# An antibody Fv against a Methylobacterium DUF6894 protein

A glutamate on a target helix, cradled in hydrogen bonds from the antibody's CDR-H2 loop, was the most distinctive residue of this site. The target was a DUF6894 domain-containing protein from an unclassified Methylobacterium. Every structure and effect described here came from computational prediction, not measurement.

Target: MPRFYFDFQTDSLRLDDEEGFEWESLETGRREALRTLGEIAKEALSKGNEQTLNASIRDVDGRVAYTATVTVTGTWHQASIEPVSRPRERG

Starting Fv: VH: EVQLLESGGGLVQPGGSLRLSCAASGLEFEDYGMTWVRQAPGKGLEWVSGISRLGDFAYYADSVKGRFTISRDNSKNTLYLQMNSLRAEDTAVYYCAKTMLIFSSPSYWGQGTLVTVSS VL: DIQMTQSPSSLSASVGDRVTITCRSSQGIEYRLAWYQQKPEKAPQSLIYAASNLRSGVPSRFSGSGSGTDFTLTISNLQPEDFATYYCQQDLSYPLTFGGGTKVEIK

Backbone model:
């Protein structure tokens, strides 16, 4: 099987695979890339409401065979619940 | 070139504590998970603990849960193992290792540091 | 926890021999299996990852095979420097676990 390389990028990290792996199929590589992206996301997602995490699989010539992106957008809602909502009793 | 250098081993009485350090060089330390593996005299390898790239998640073998704490300081390129309530069966050479990018298995190992727990 | 059973626990062989070491997991681990070589008084060194992938610099006389629960390390044309203890290890789930080791001794 040909050798493939895995690269990952978060807002704060860039991880470039210099070792590579030979897989029985590209589908196996896709699963491992997503599994690893999930592990990275598990740690990264607690850091904020806006995140973009990327994975790619490239061959020995640098051609990209697969990409995946995880995007998180979190939004606080204040319509009926204020984080700090106190009567102004001294005034 | 990757280098991992363990220190902090020594002789300690049962119930005592030790803190192991692993100084890393020649790599982007925060890119990799790190792990501790130990080997009792004349015995096989036993995985002890692992830690995620940023240190937010730690994992332990059942034999050390609640007694050992793994941590890392990425600004100092250093991995730690705080060992409390030590027992005779904790006597071993302790190796630090970096993991592979994709897999959790050790890919490069330090030389080890000996911990001896005896009266 | 996933238990790793390695066999044989030791073997004797001559230079030039072909030796085979087996490793069995207590449940399916796909190909998430690594092999290590350890010489006396030395730290282990990684040989094989993902069941069959050789680390850079590892001689081609080493090969790994298997998937699921049954795995094999084969050393063809055994050399004097290959007399060592070999360990398998799964990395599918925590806790990570090693096999009990196989000591390869000179006959």
């Amino acid at each position: 099987m040909p050798r493939f390389y895995f690269d990952f990028q978060t807002d704060s990290l860039r991880l470039d695979d210099e070792e590579g792996f030979e897989w029985e199929s590209l589908e196996t590589g896709r699963r491992e890339a997503l599994r690893t992206l999930g592990e990275i996301a598990k740690e990264a997602l607690s850091k904020g409401n806006e995140q973009t995490l990327n994975a790619s699989i490239r061959d020995v010539d640098g051609r990209v065979a697969y990409t995946a992106t995880v995007t998180v957008t979190g939004t606080w809602h204040q319509a009926s619940i204020e984080p700090v909502s106190r009567p102004r009793e001294r005034g | 070139e990757v280098q991992l250098l363990e220190s902090g081993g020594g002789l300690v009485q049962p119930g005592g504590s030790l803190r192991l350090s692993c100084a890393a060089s020649g790599l982007e330390f925060e890119d990799y998970g790190m792990t501790w593996v130990r080997q009792a005299p004349g015995k096989g390898l036993e995985w002890v603990s692992g830690i995620s790239r940023l240190g937010d998640f730690a994992y332990y073998a059942d034999s050390v849960k609640g007694r050992f704490t793994i941590s890392r300081d990425n600004s100092k390129n250093t991995l730690y193992l705080q060992m409390n309530s030590l027992r005779a069966e904790d006597t071993a050479v302790y190796y630090c290792a970096k993991t592979m990018l994709i897999f959790s298995s050790p890919s490069y190992w330090g030389q080890g540091t000996l911990v001896t727990v005896s009266s | 926890d996933i238990q790793m059973t390695q066999s044989p626990s030791s073997l004797s062989a001559s230079v030039g021999d072909r030796v085979t070491i087996t490793c069995r997991s207590s449940q399916g681990i796909e190909y998430r299996l690594a092999w290590y070589q350890q010489k006396p008084e030395k730290a282990p060194q990684s040989l094989i990852y993902a069941a069959s992938n050789l680390r850079s610099g590892v001689p081609s006389r080493f090969s790994g095979s298997g998937s699921g629960t049954d795995f094999t390390l084969t050393i063809s044309n055994l050399q004097p420097e290959d007399f060592a203890t070999y360990y398998c290890q799964q990395d599918l789930s925590y806790p990570l676990t090693f096999g009990g080791g196989t000591k390869v001794e000179i006959k």

Binder residues carry H: or L: for the heavy or light chain, and target residues have no prefix. Numbering is sequential along each chain, not by an antibody scheme.

At the start, CDR-H2 surrounded that glutamate, Glu43. CDR-H3 lay against a hydrophobic patch of Phe6, Phe8, Leu15 and Phe21, and the light chain reached Arg31, Glu32 and the loop around Gly20. Each variant was built on the incumbent, the best design so far, and compared with it.

## The hydrophobic patch and its surroundings

Together, H:leucine 54 to tyrosine, H:methionine 100 to valine and H:phenylalanine 103 to tyrosine were predicted to compromise affinity severely. In the incumbent, H:Leu54 rested on Glu43, H:Met100 grazed Glu19 and H:Phe103 lay against Phe21. The variant could not be placed reliably on the target, and no single mutation could be blamed.

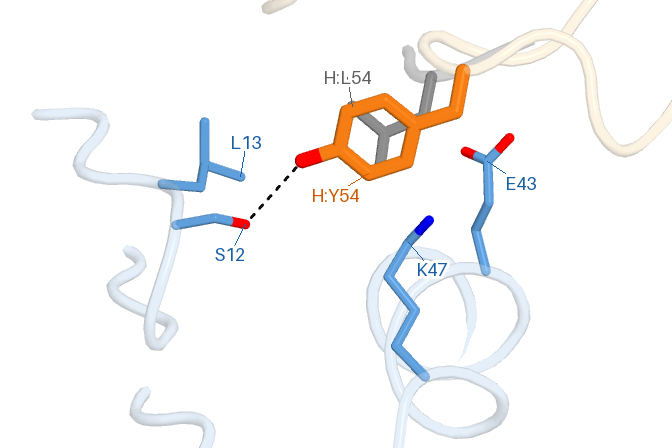
H:leucine 54 to tyrosine near Leu13, Glu43 and Lys47, with the old side chain gray, the new one orange and target residues blue. These views use one predicted model apiece and draw its polar contacts as dashes; the text counts only contacts that most of the models share.

Introducing H:isoleucine 102 to aspartate greatly decreased predicted affinity. The isoleucine had nestled among Phe6, Phe8, Phe21 and Thr36. No dependable complex emerged, probably because a carboxylate pays heavily for shedding water among aromatic rings.

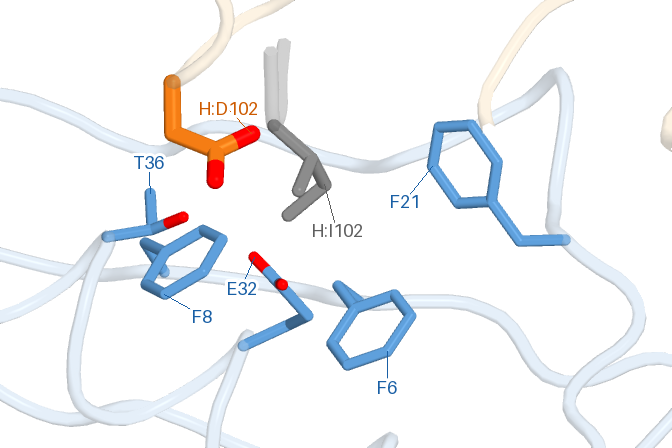
H:isoleucine 102 to aspartate, overlaid on the incumbent's pose, with Phe6, Phe8, Phe21 and Thr36.

The H:phenylalanine 103 to leucine variant showed essentially no change in computed affinity and was not kept. Leucine met Phe21 as the phenylalanine had, suggesting that this contact did not require an aromatic ring.

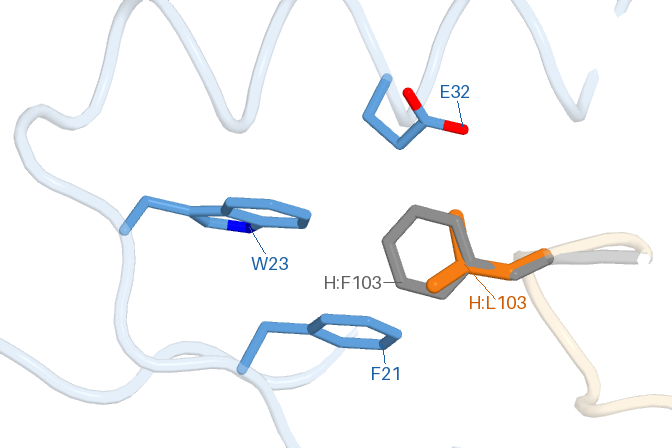
H:phenylalanine 103 to leucine beside Phe21, Trp23 and Glu32.

## The Glu43 helix and the Gly20 loop

The combination of H:glycine 55 to isoleucine, H:aspartate 56 to tyrosine and L:asparagine 53 to tyrosine was highly unfavorable for predicted binding. Both heavy-chain residues had bonded to Glu43 through their backbones, and L:Asn53 to the backbone of Glu22. Bulky replacements may have distorted the turn around Glu43, but there was no trustworthy structure to show it.

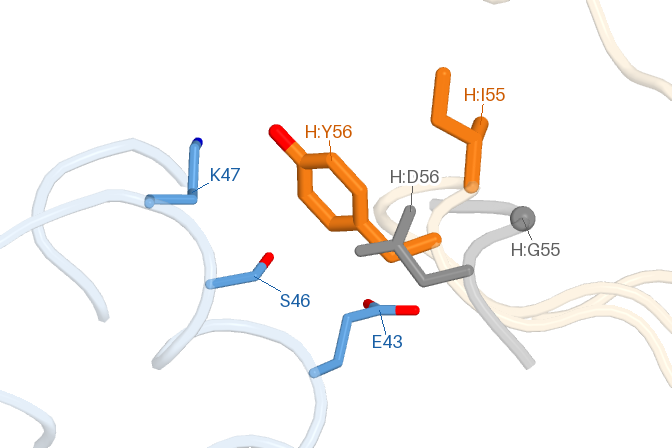
H:aspartate 56 to tyrosine and H:glycine 55 to isoleucine near Glu43, Ser46 and Lys47.

H:tyrosine 59 to arginine, H:lysine 98 to glutamine and L:tyrosine 49 to arginine amounted to a large predicted impairment. H:Tyr59 had hydrogen-bonded to Lys42, while H:Lys98 had no lasting contact. The framework residue L:Tyr49 had touched Phe21 and bonded to Arg3 and the Gly20 backbone. Arginines facing Lys42 and Arg3 could have been repelled, although the variant's placement was too uncertain to tell.

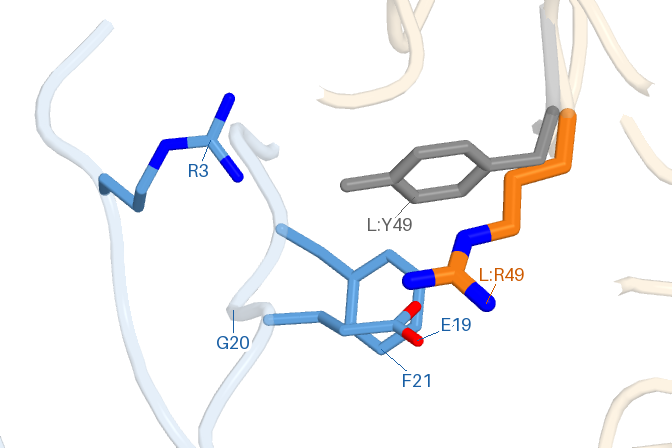
L:tyrosine 49 to arginine, overlaid on the incumbent's pose, with Arg3, Glu19, Gly20 and Phe21.

Swapped into the incumbent, H:aspartate 56 to valine boosted modelled binding and was carried forward. The aspartate had formed a salt bridge with Lys47 but also held a negative charge beside Glu43. Valine preserved the backbone bond to Glu43 and packed against both residues, and H:Leu54 now reached Lys47 too. Relief of repulsion and added packing apparently outweighed the lost salt bridge.

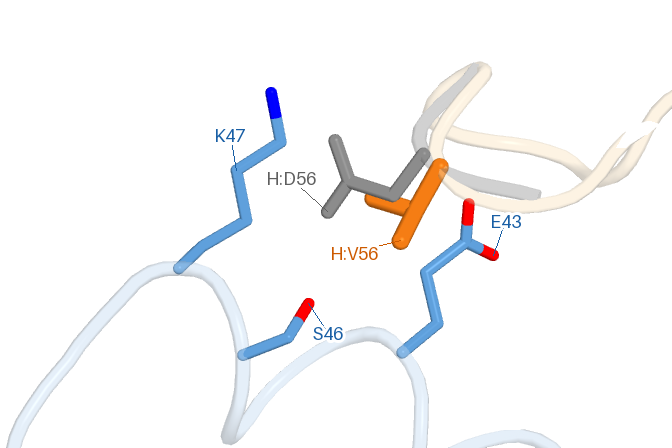
H:aspartate 56 to valine beside Glu43, Ser46 and Lys47.

The H:leucine 54 to phenylalanine mutation compromised predicted affinity. The ring kept leucine's contacts with Glu43 and Lys47 and added Leu13, while L:Arg55 came to touch Glu19. These extra contacts did not explain the loss.

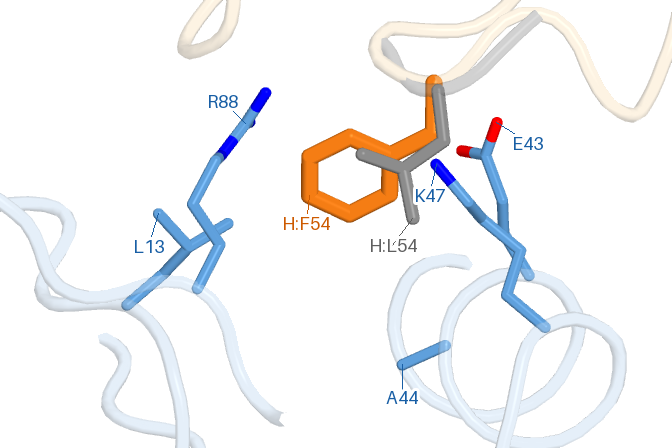
H:leucine 54 to phenylalanine among Leu13, Glu43, Ala44 and Lys47.

## The charged helix face and the Leu15 strand

Introducing H:aspartate 31 to alanine, H:serine 104 to arginine and L:arginine 32 to tyrosine increased predicted affinity, and all three entered the incumbent. H:Ala31 stayed against Leu15. H:Arg104 formed a salt bridge with Glu39 where serine had lacked a steady partner, though it also approached the positive Arg35. L:Tyr32 exchanged a salt bridge with Glu32 for a hydrogen bond and packing, removing a different positive charge from near Arg35. Elsewhere, H:Arg53 met Ile40 and L:Tyr31 bonded to Arg31. Better charge placement plausibly helped, but the credit belonged to the set.

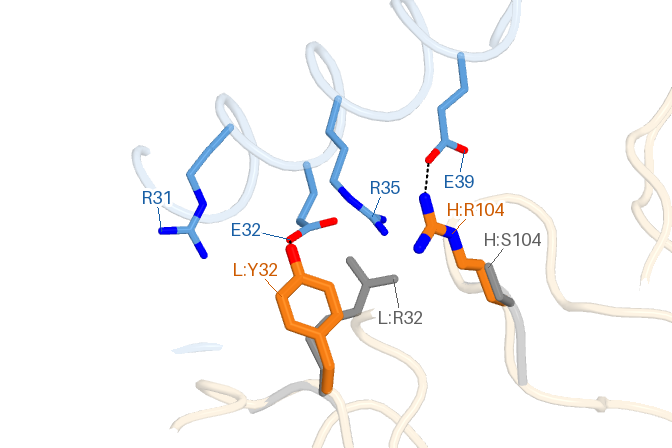
L:arginine 32 to tyrosine and H:serine 104 to arginine with Arg31, Glu32, Arg35 and Glu39.

The variant carrying H:leucine 54 to glycine, H:leucine 101 to lysine and L:tyrosine 49 to threonine showed a loss in computed affinity. H:Gly54 retained only the backbone bond to Glu43. H:Lys101 bonded to the Asp16 backbone instead of covering Phe8, Leu15 and Asp17. L:Thr49 merely brushed Phe21, without tyrosine's bonds to Arg3 and Gly20. New packing by H:Met100 and H:Phe103 seemingly could not offset these losses.

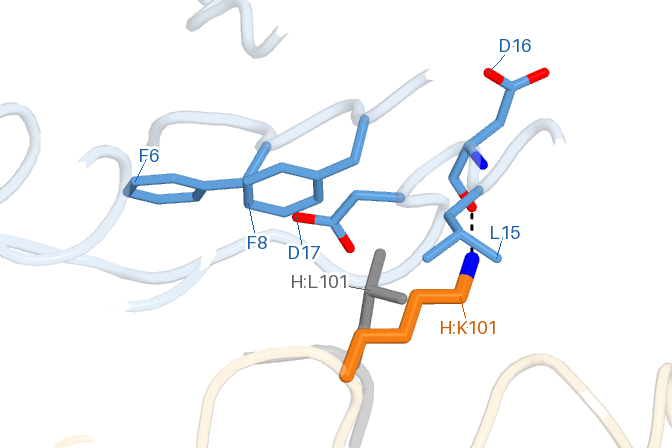
H:leucine 101 to lysine near Phe8, Leu15, Asp16 and Asp17.

H:phenylalanine 57 to aspartate, H:alanine 58 to threonine and H:proline 106 to phenylalanine were jointly favorable for predicted binding and were retained. Where H:Phe57 had leaned on Lys42 and Glu43, H:Asp57 formed a salt bridge with Lys42, and H:Met100 settled against Glu19. The new charge pair was the most visible explanation. The other two positions made no steady target contact before or after, but might have influenced loop shape.

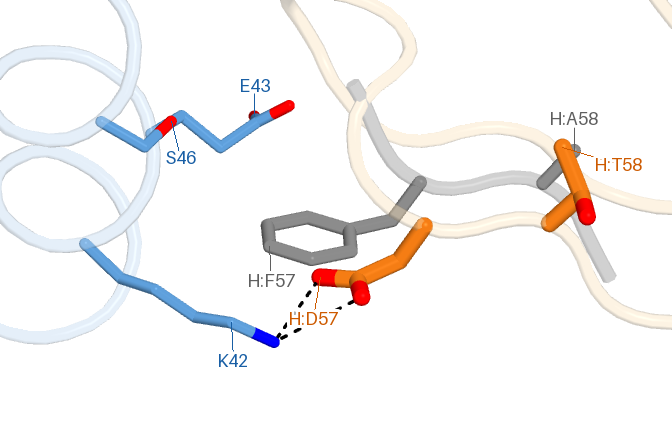
H:phenylalanine 57 to aspartate and H:alanine 58 to threonine near Lys42, Glu43 and Ser46.

## The acidic residues Glu32, Glu39 and Glu43

H:arginine 53 to serine, H:isoleucine 102 to methionine and L:tyrosine 49 to glutamate were a predicted wash, and the incumbent stood. Serine gave up arginine's salt bridge with Glu39 and packing on Ile40, and several CDR-H2 backbone bonds to Glu43 disappeared. H:Met102 kept isoleucine's contacts with Phe6, Phe8, Arg35 and Thr36 and extended to Glu32. L:Glu49 lost tyrosine's hydrogen bonds but lay against Phe21. Gains and losses may have cancelled.

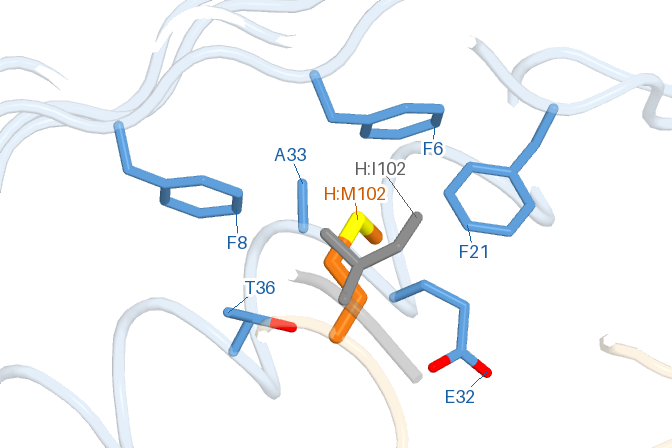
H:isoleucine 102 to methionine among Phe6, Phe8, Phe21, Glu32 and Thr36.

Swapped into the incumbent, H:glycine 55 to glutamine, L:tyrosine 31 to histidine and L:tyrosine 32 to glutamate sharply impaired modelled binding. H:Gln55 lost the backbone bond to Glu43. L:His31 held on to Phe21 and Glu32 but no longer reached Thr28 or Arg31. L:Glu32 paired with Arg35 while placing its charge beside the target's Glu32. The salt bridge from H:Arg53 to Glu39 also broke, so the damage may have been spread along the helix.

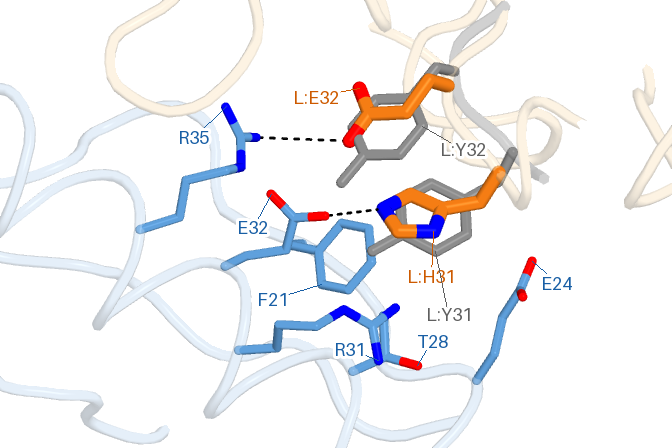
L:tyrosine 31 to histidine and L:tyrosine 32 to glutamate with Phe21, Thr28, Arg31, Glu32 and Arg35.

The mutations H:leucine 54 to phenylalanine, L:tyrosine 32 to glutamate and L:asparagine 53 to glycine compromised expected affinity. H:Phe54 added contact with Ala44, L:Glu32 again met both Arg35 and the like-charged Glu32, and L:Gly53 lost the bond to the Glu22 backbone. Since the phenylalanine had been unfavorable alone, the light chain's share of the loss remained unclear.

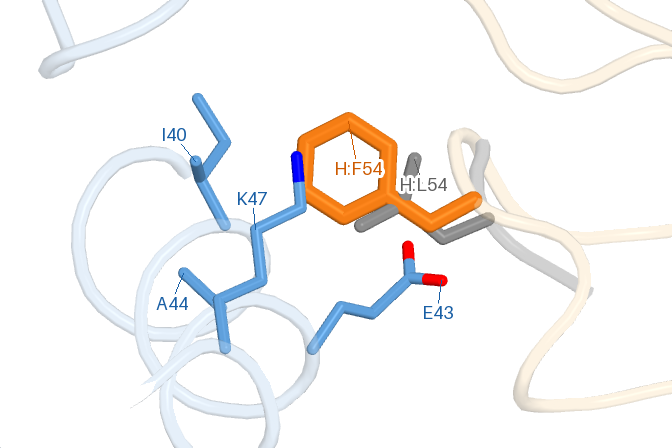
H:leucine 54 to phenylalanine with Ile40, Glu43, Ala44 and Lys47.

Introducing H:arginine 53 to alanine, H:arginine 104 to lysine and L:asparagine 53 to glutamine decreased predicted affinity steeply. H:Lys104 maintained the salt bridge with Glu39, and L:Gln53 kept the Glu22 backbone bond while adding packing on Phe21 and Glu22. H:Ala53, however, reached neither Glu39 nor Ile40, and H:Gly55 and H:Val56 lost their backbone bonds to Glu43. That made alanine the likeliest cause, though it was not tested alone.

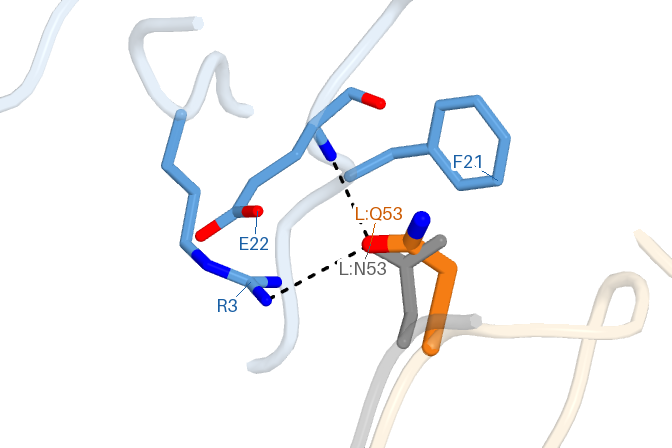
L:asparagine 53 to glutamine beside Arg3, Phe21 and Glu22.

The variant with only H:arginine 53 to serine showed a loss in computed affinity. Contacts with Glu39 and Ile40 vanished, as did the backbone bonds from this position, H:Gly55 and H:Val56 to Glu43, and H:Asp57 now lay close to that glutamate's charge. The arginine therefore appeared to position the whole loop. In hindsight, H:Met102, L:Glu49 or both had probably compensated for this serine earlier.

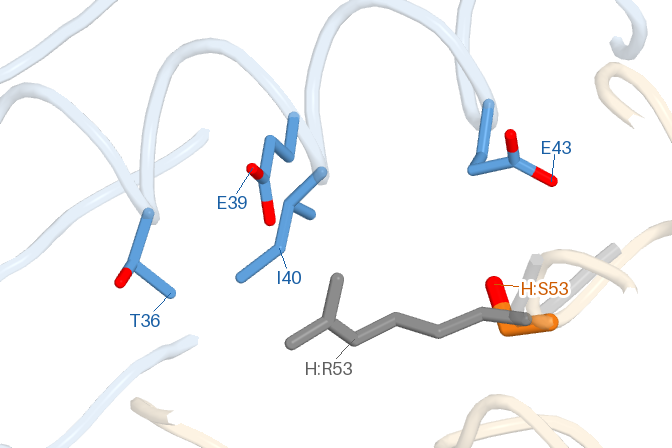
H:arginine 53 to serine near Thr36, Glu39, Ile40 and Glu43.

## The whole interface

The best design carried H:Ala31, H:Val56, H:Asp57, H:Thr58, H:Arg104, H:Phe106 and L:Tyr32. Its interface was modelled with confidence, and its predicted binding was far better than that of the starting Fv.

Final Fv: VH: EVQLLESGGGLVQPGGSLRLSCAASGLEFEAYGMTWVRQAPGKGLEWVSGISRLGVDTYYADSVKGRFTISRDNSKNTLYLQMNSLRAEDTAVYYCAKTMLIFRSFSYWGQGTLVTVSS VL: DIQMTQSPSSLSASVGDRVTITCRSSQGIEYYLAWYQQKPEKAPQSLIYAASNLRSGVPSRFSGSGSGTDFTLTISNLQPEDFATYYCQQDLSYPLTFGGGTKVEIK

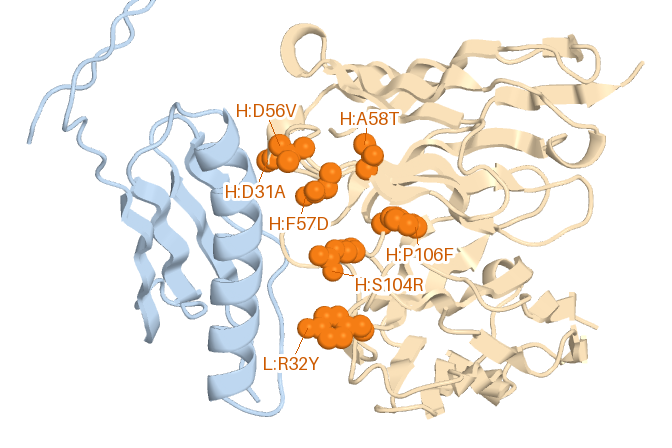
The final complex, with the target pale blue, the binder pale orange and side chains that differ from the start as orange spheres.

The predictions favored a hydrophobic CDR-H3 tip, with H:Leu101 on Phe8 and Leu15, H:Ile102 on Phe6 and Phe8, and phenylalanine or leucine at H:103 on Phe21. Along the helix they favored complementary charges: H:Arg53 and H:Arg104 facing Glu39, and H:Asp57 facing Lys42. Glu43 was best served by backbone hydrogen bonds from a turn bearing H:Leu54, H:Gly55 and an uncharged H:Val56. In the light chain, the preferred design offered L:Tyr31 and L:Tyr32 to Glu32, and L:Tyr49 and L:Asn53 to the backbone of the Gly20 loop.

The clearest things to avoid, each isolated by a single mutation, were aspartate at H:102 or H:56, phenylalanine at H:54, and shortening H:Arg53 to serine. On the weaker evidence of combined mutations, the predictions also disfavored larger residues at H:55, lysine at H:101 and an acid at L:32.